Reading the interface of a minibinder for a Paenibacillus EndoU domain

The starting design is a 90-residue minibinder that lays its second helix across an EndoU domain-containing protein from an unclassified Paenibacillus. Every structure and outcome here comes from computation, and none has been measured.

Target sequence: MNKITFNIIKEYANGVRVGNIPNHKNKAKRSGEGQAWFPKEWTSEDIKKSGEHIANLPENRVKGDSEWMFGNYNDVRVGVINNDGQIGTITLDNSRPP

Starting binder: QLFDILFEALEEGEISVFQAIVASVKTNLKNFHFSDDDFSYKVKGNTVTIEIKDEKNIKVKKKFTVKEFLEFISENEGEFKEQFGINLFQ

A model of the two together, with the target as the first chain:
């Protein structure tokens, strides 16, 4: 098996890395900047806190289950969806650079 | 079995979503759910569910306890780091 299966194309000042997975089944993610990694210094607790922060922003409090909530936590743009009134999905919003 | 499913899921999906489910399990967020046409990850209570899909049709579905999932992640952290650039243990 190959030992290296990813490429980092850029690392932004906030620590987010973007790149690709050459073995990805989606051709668009085999090259370029279609994948994103949370900053290396972020812990599991930081990821949790980012989701909690986004879900509690005033502009997101009117959103129900299955609606995307977006915001910034420590200069990183994060997307959140609630399930059953609780934090469900947490992901990077890699639609644009930080 | 879990190794094959998780590594296949990383080749179907999003790195940041995988980081997020690991973080959710480690921090006891018991209601994580991400689903798209190619894969899904879910944590509900003590169960982690992983699905690999082909155009929304489930090809593989596997359930693990939270303990099994975390033990597997810990046992394979070097492979996740070397193969996918993922740090799972902070």
């Amino acid at each position: 098996m190959n030992k290296i299966t990813f490429n980092i194309i850029k690392e932004y000042a906030n620590g987010v890395r973007v790149g690709n997975i050459p073995n990805h089944k989606n051709k668009a993610k085999r090259s370029g900047e279609g994948q994103a990694w949370f900053p290396k210094e972020w812990t599991s607790e930081d990821i949790k806190k980012s989701g909690e922060h986004i879900a509690n922003l005033p502009e997101n409090r009117v959103k129900g289950d299955s609606e995307w909530m977006f915001g910034n936590y420590n200069d990183v743009r994060v997307g959140v969806i609630n399930n059953d009134g609780q934090i469900g999905t947490i992901t990077l919003d890699n639609s644009r650079p930080p | 079995q879990l190794f094959d499913i998780l590594f296949e899921a990383l080749e179907e999906g999003e790195i940041s979503v995988f980081q997020a489910i690991v973080a959710s399990v480690k921090t006891n967020l018991k209601n994580f759910h991400f689903s798209d046409d190619d894969f899904s990850y879910k944590v509900k209570g003590n169960t982690v569910t992983i699905e690999i899909k082909d155009e929304k049709n489930i090809k593989v579905k596997k359930k693990f306890t939270v303990k099994e999932f975390l033990e597997f992640i810990s046992e394979n952290e070097g492979e996740f780091k070397e193969q996918f650039g993922i740090n799972l243990f902070q």

Along that helix, binder I15 nestles against target I21, Q35 and W37, while S16 hydrogen-bonds to target A36 and T91. On one flank, binder glutamates pair with target K25 and K29. On the other, the binder's first strand runs beside target G88 and T89. Each variant below carries swaps in the binder and is compared with the reference, the best design so far.

Q: What does E8D+E82D do?

A: Predicted binding is essentially unchanged. Aspartate keeps the charge but has less reach, and binder position 8 loses its salt bridge to target K25. Position 82 only grazes the target either way. That bridge seems dispensable, so the starting design remains the reference.

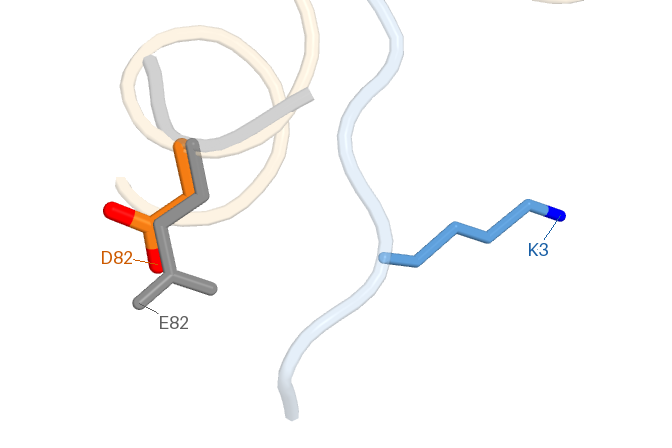
E82D near target K3, with the old side chain gray, the new one orange and target residues blue, as in all the close-ups. In every panel, a dashed line is a polar contact in that particular model; only those that persist from model to model count as bonds in the text.

Q: How does G13S+Q83E fare?

A: The calculation has no real preference. Binder S13 keeps the backbone hydrogen bond to target H24 but loses the one to Q35. E83 could in principle pair with target K3, yet only brushes it. Neither swap is kept.

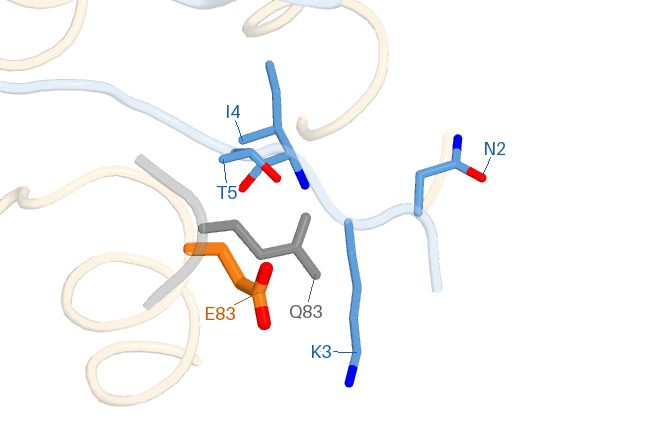
Q83E with target N2, K3, I4 and T5.

Q: What about A23P+K44H?

A: It is strongly disfavored by the calculation, which finds no reliable placement for the binder. Binder A23 had rested against target S44 and I47, and binder K44 had paired with target D84. Proline lacks the backbone NH that a helix needs, making it the likelier culprit, though the swaps are not separated.

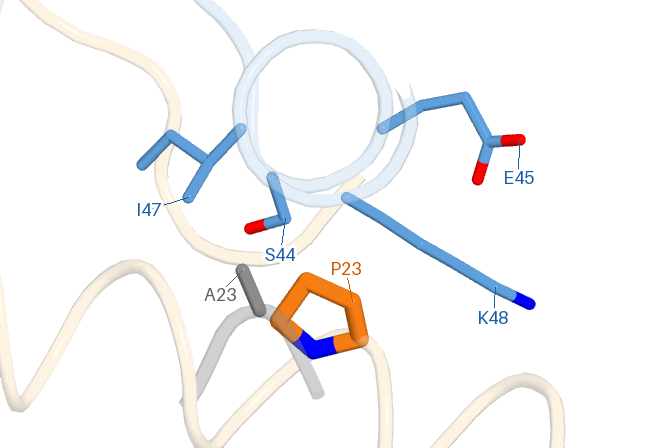
A23P with target S44, E45, I47 and K48.

Q: And S16N+T27P?

A: Binding is predicted to be far weaker, with no trustworthy pose. Binder S16 had fitted against target F38 and L92 while bonding to T91, and T27 had leaned on target S44 and K48. Asparagine may crowd the first site, or proline may distort the helix.

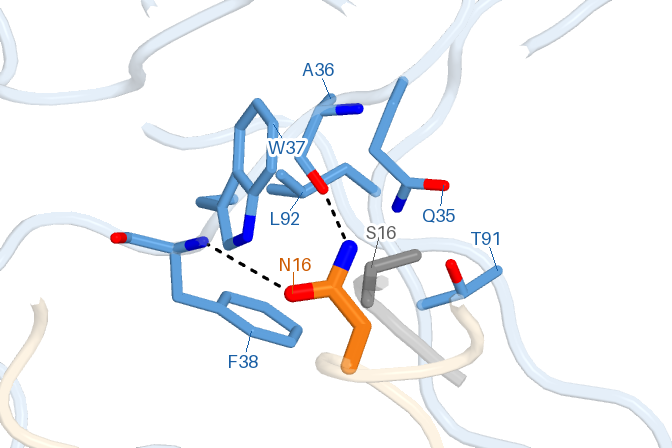
S16N with target Q35, A36, W37, F38, T91 and L92.

Q: What happens with Q19S+H33T?

A: The variant comes out level with the reference. Binder S19 still touches target F38 but no longer bonds to its backbone. T33 preserves the hydrogen bonds to target G88 and T89, which makes sense because they use the binder's main chain and threonine suits a strand.

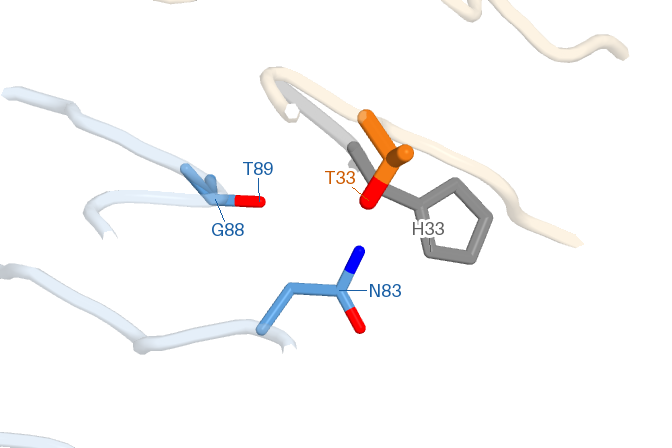
H33T with target N83, G88 and T89.

Q: How does E12K+E14V compare?

A: It is predicted to bind about as tightly. The binder gives up its salt bridges from these positions to target K25 and K29, although K12 still lies against K25 and adds a backbone bond to target H24. These charge pairs appear to matter little, perhaps because water competes for them.

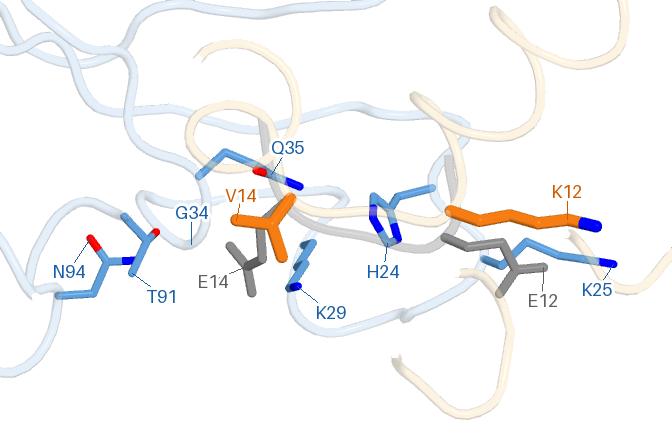
E12K and E14V with target H24, K25, K29, Q35 and T91.

Q: What comes of F32N+Q83L?

A: There is little predicted change. Binder N32 trades the ring's contact with target G88 and T89 for hydrogen bonds to the backbone of I87 and G88. L83 leaves target K3 for the hydrophobic I4 and F6, while binder H33 loses its bond to target G88. Gains and losses may cancel, and the reference stands.

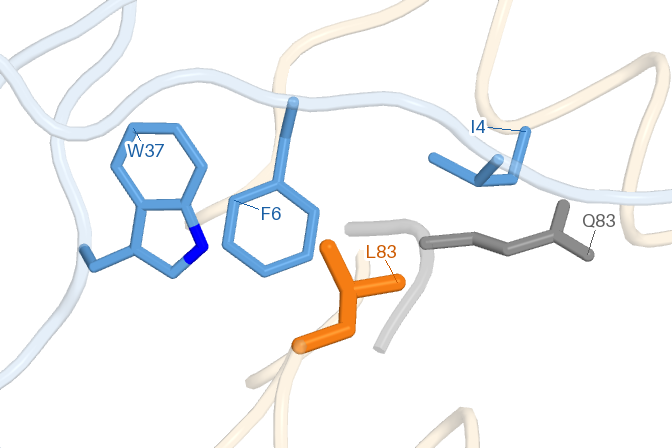
Q83L with target I4, F6 and W37, the old binder overlaid on the new pose.

Q: Where does A20I+E82R land?

A: This variant is predicted to bind more weakly. Binder A20 touched target I90, and isoleucine also reaches F38 and T91, but nearby binder S16 loses its hydrogen bond to target T91. R82 finds no lasting partner. The added bulk at position 20 may disturb how the helix sits.

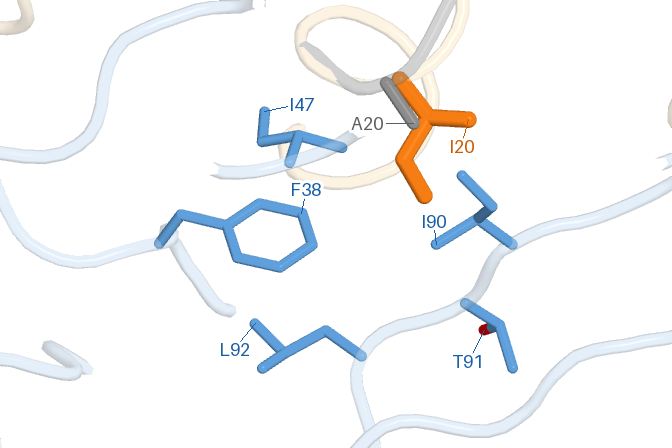
A20I with target F38, I47, I90, T91 and L92.

Q: What is the effect of I86E+Q90D?

A: The calculation rates it about even. Binder position 86 lets go of target W37, and position 90 of target K40, T43 and S44. Small contacts appear elsewhere, including binder I15 with target F6. The binder's tail seems to contribute little that cannot be replaced.

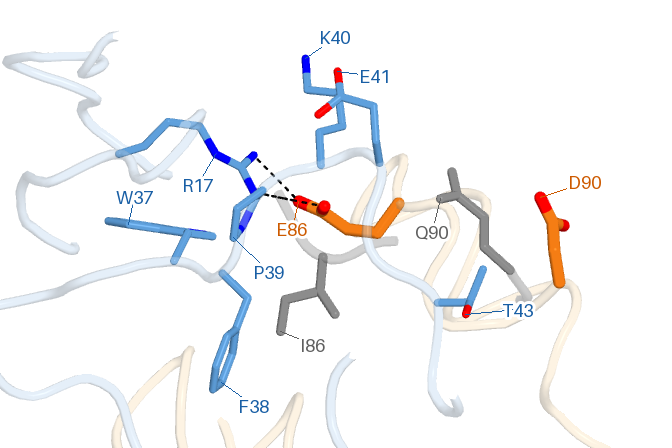
Q90D and I86E with target R17, W37, F38, K40 and T43.

Q: How about I21L+N31H?

A: The pair is predicted to bind more tightly and becomes the reference. Binder position 21 has no steady hold on the target before or after. H31 stays against target Q86 but lacks asparagine's bond to the N83 backbone. The contacts do not explain the gain, and neither swap can claim it alone.

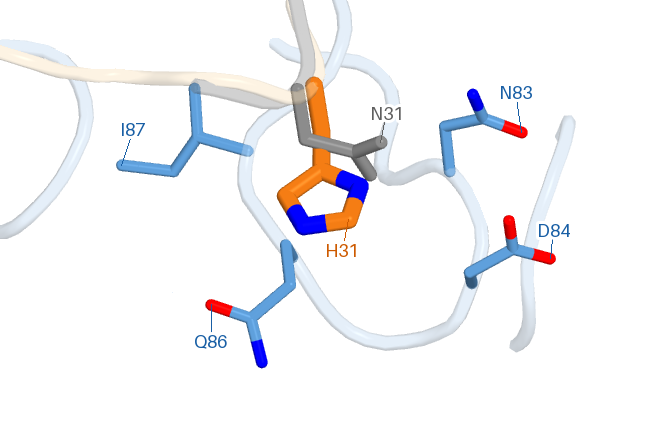
N31H with target N83, D84, Q86 and I87.

Q: What does V17M+L29M do?

A: It is favored by the calculation, so both swaps join I21L+N31H in the reference. Binder M17 settles against target T91, which valine only skimmed, and M29 keeps target K48 while reaching I87. Long, flexible side chains plausibly fill gaps here. Binder S16 also gains a bond to the target's L92 backbone, and H31 now touches target N83 and bonds to the I87 backbone.

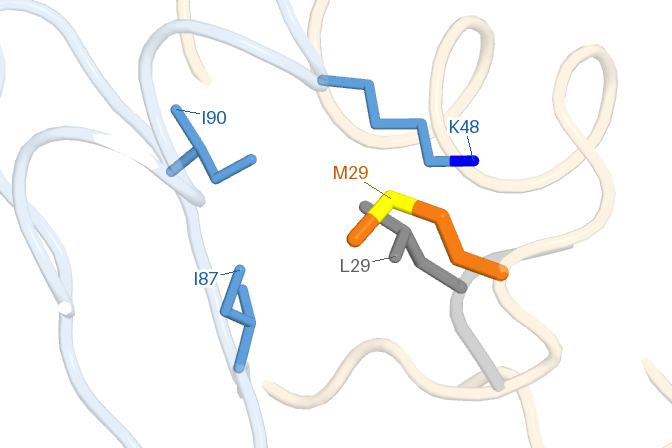
L29M with target K48, I87 and I90.

Q: How does G13Q+H31N fare?

A: Predicted binding weakens. Binder Q13 retains the backbone bonds to target H24 and Q35, but N31 only grazes N83 and Q86 and loses the bond to I87. Together with the earlier N31H variant, this suggests histidine fits better here, although both comparisons include a second swap.

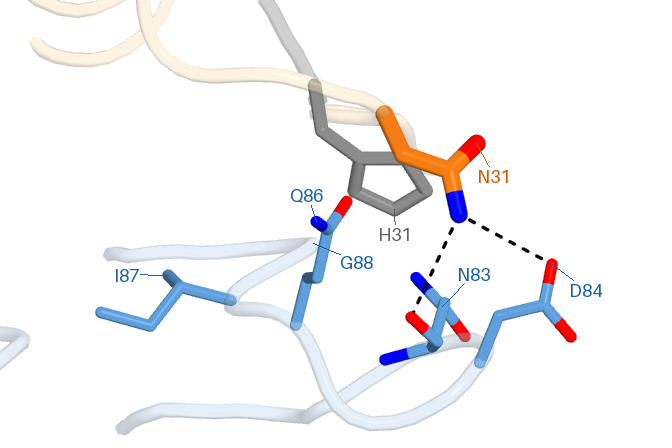
H31N with target N83, D84, Q86, I87 and G88.

Q: And I15L+Q90T?

A: The calculation disfavors it. Binder L15 keeps isoleucine's partners, target I21, Q35 and W37, and adds F6. T90 stays beside target T43 but loses the bond glutamine makes to the W42 backbone in this reference. Since Q90D was tolerated earlier, side-chain shape at position 15 is a reasonable suspect, though the contacts do not show why.

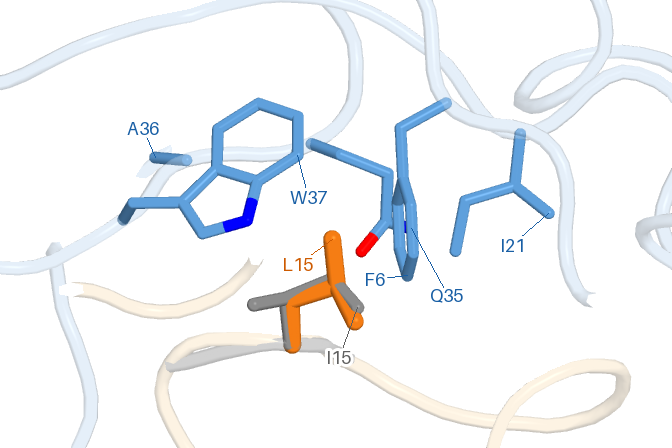
I15L with target F6, I21, Q35, A36 and W37.

Q: What happens with E11K+M29T?

A: Weaker binding is predicted. Binder K11 keeps its backbone bonds to target H24 and K25, but a positive charge replaces the acid that paired with K25 in this reference. The short T29 loses target I87 and hardly reaches K48, and binder H31 slips from target N83 and I87. Either swap could be responsible.

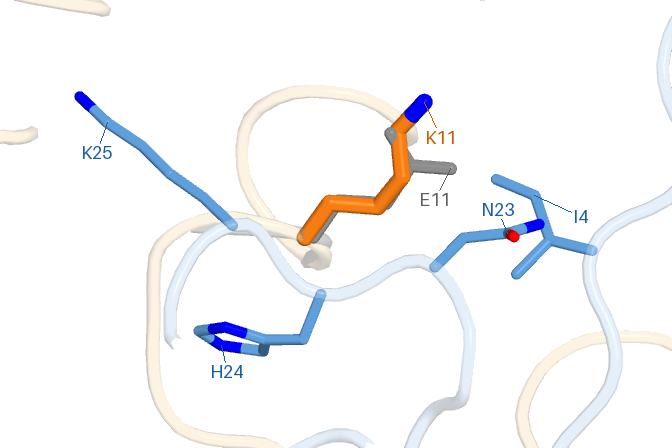
E11K with target I4, N23, H24 and K25.

Q: What about E11Q+I15M?

A: This variant is predicted to bind more weakly. Neutral Q11 on the binder loses the salt bridge to target K25 and the contact with I4, while M15 keeps the same partners as isoleucine. The result fits a preference for glutamate at 11, isoleucine at 15, or both.

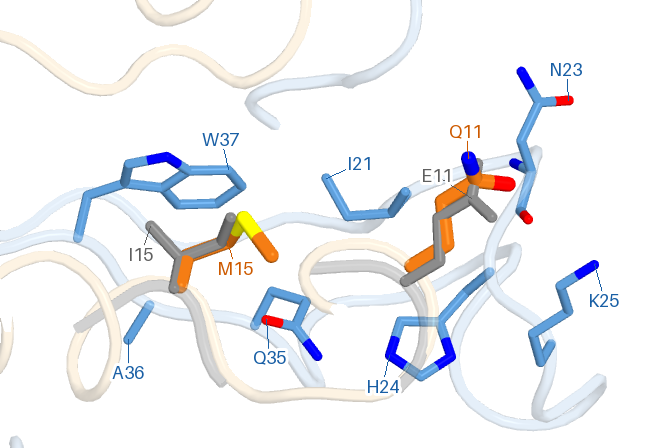
E11Q and I15M with target I21, N23, H24, K25, Q35, A36 and W37.

Q: How does F7M+E82D compare?

A: It is disfavored by the calculation. Binder M7 makes firmer contact with target I4, but D82 loses the salt bridge that E82 forms with target K3 in this reference. E82D was tolerated earlier, when that bridge was absent. The cost may lie there, or in removing a ring that could support the binder's fold.

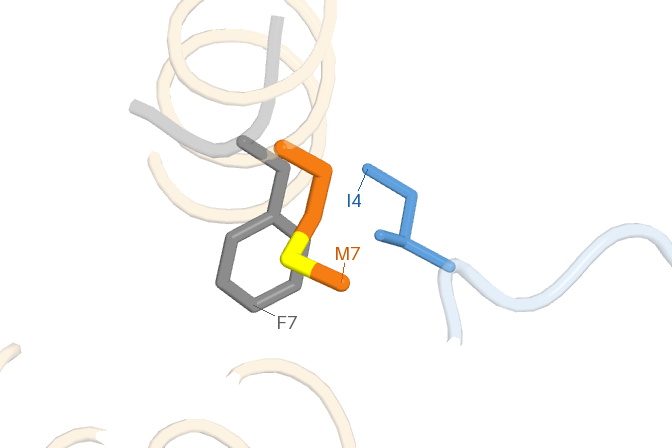
F7M with target I4.

Q: What comes of A20Y+H31Q?

A: Predicted binding is much weaker. Binder Y20 spreads over target I47, I87 and I90, while binder S16 loses its hold on target T91 and L92. Q31 bonds to target Q86 but gives up N83 and I87. The large ring may prop the helix away from the surface.

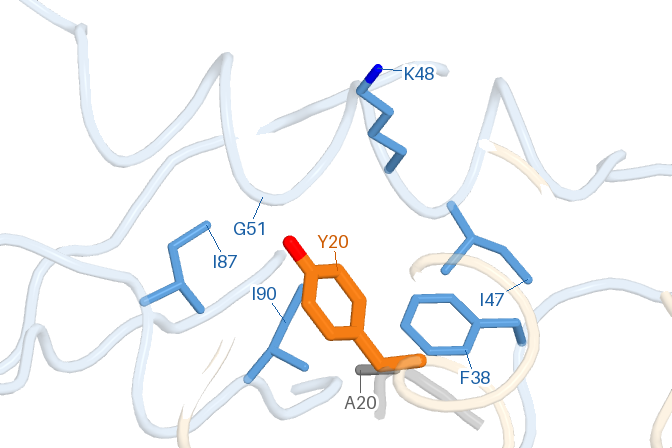
A20Y with target F38, I47, K48, G51, I87 and I90.

Q: Where does Q19I+K26V land?

A: The calculation disfavors it heavily. Binder I19 and V26 still touch target F38 and S44, respectively, but the bond to the F38 backbone is gone. Q19S lost that bond without penalty, so the explanation probably lies elsewhere. These beta-branched residues may strain or shift the helix, since binder I15 loses target I21 and S16 loses its backbone bond to target A36.

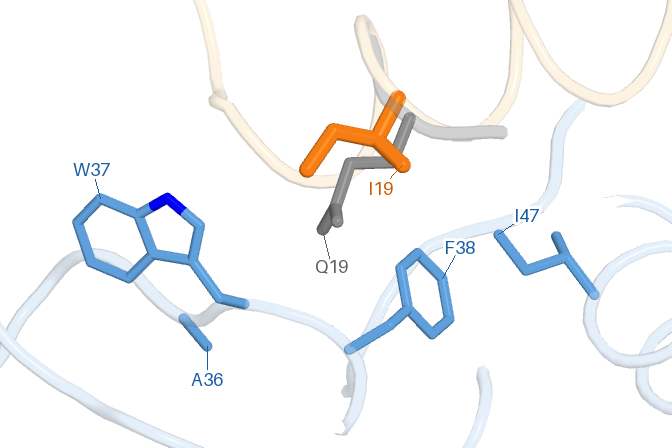
Q19I with target A36, W37, F38 and I47.

Q: What is the effect of A20T+F32Y?

A: It is predicted to bind more weakly. Binder T20 adds contact with target F38 and I47 and bonds to the I90 backbone, while Y32 rests on target T89 as phenylalanine did. Binder S16 loses its bond to target L92. Every enlargement of A20 tried costs S16 a hydrogen bond, which suggests crowding, though each comes with another swap.

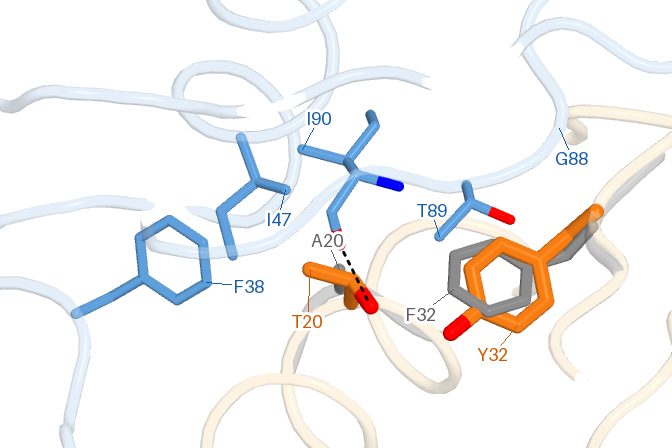
A20T and F32Y with target F38, I47, G88, T89 and I90.

The best design overall carries V17M+I21L+L29M+N31H. It is predicted to bind more tightly than the start, with a confidently modelled interface.

Final binder: QLFDILFEALEEGEISMFQALVASVKTNMKHFHFSDDDFSYKVKGNTVTIEIKDEKNIKVKKKFTVKEFLEFISENEGEFKEQFGINLFQ

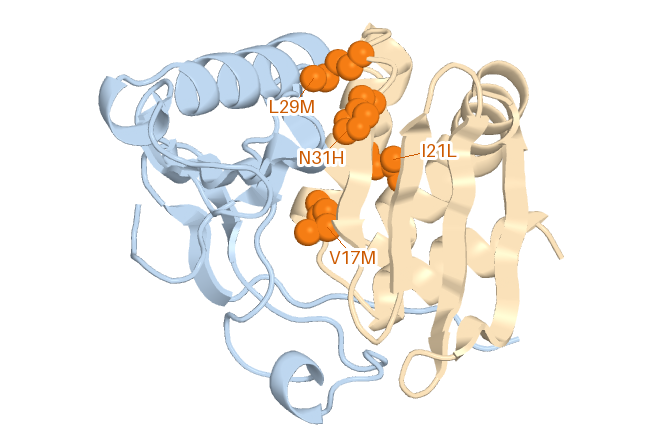
The final complex, with the target pale blue, the binder pale orange and the changed side chains as orange spheres.

The predictions favor a closely seated second helix on the binder: isoleucine at 15 against target I21, Q35 and W37, serine at 16 bonding to target A36, T91 and L92, and alanine at 20 over target I90. Around that center they favor methionines at 17 and 29, reaching target T91 and I87, and histidine at 31 beside target N83 and Q86, accompanied by leucine at 21. Glutamates at 11 and 82 seem worth keeping for target K25 and K3, whereas the charges at 8, 12 and 14 look negotiable. Position 33 mainly offers its backbone to target G88.

The calculation argues against prolines in the second helix, extra bulk at 20, and the beta-branched pairing at 19 and 26. Because all swaps come in pairs, these preferences are inferences, but they suggest that an added contact helps only if the helix can stay seated.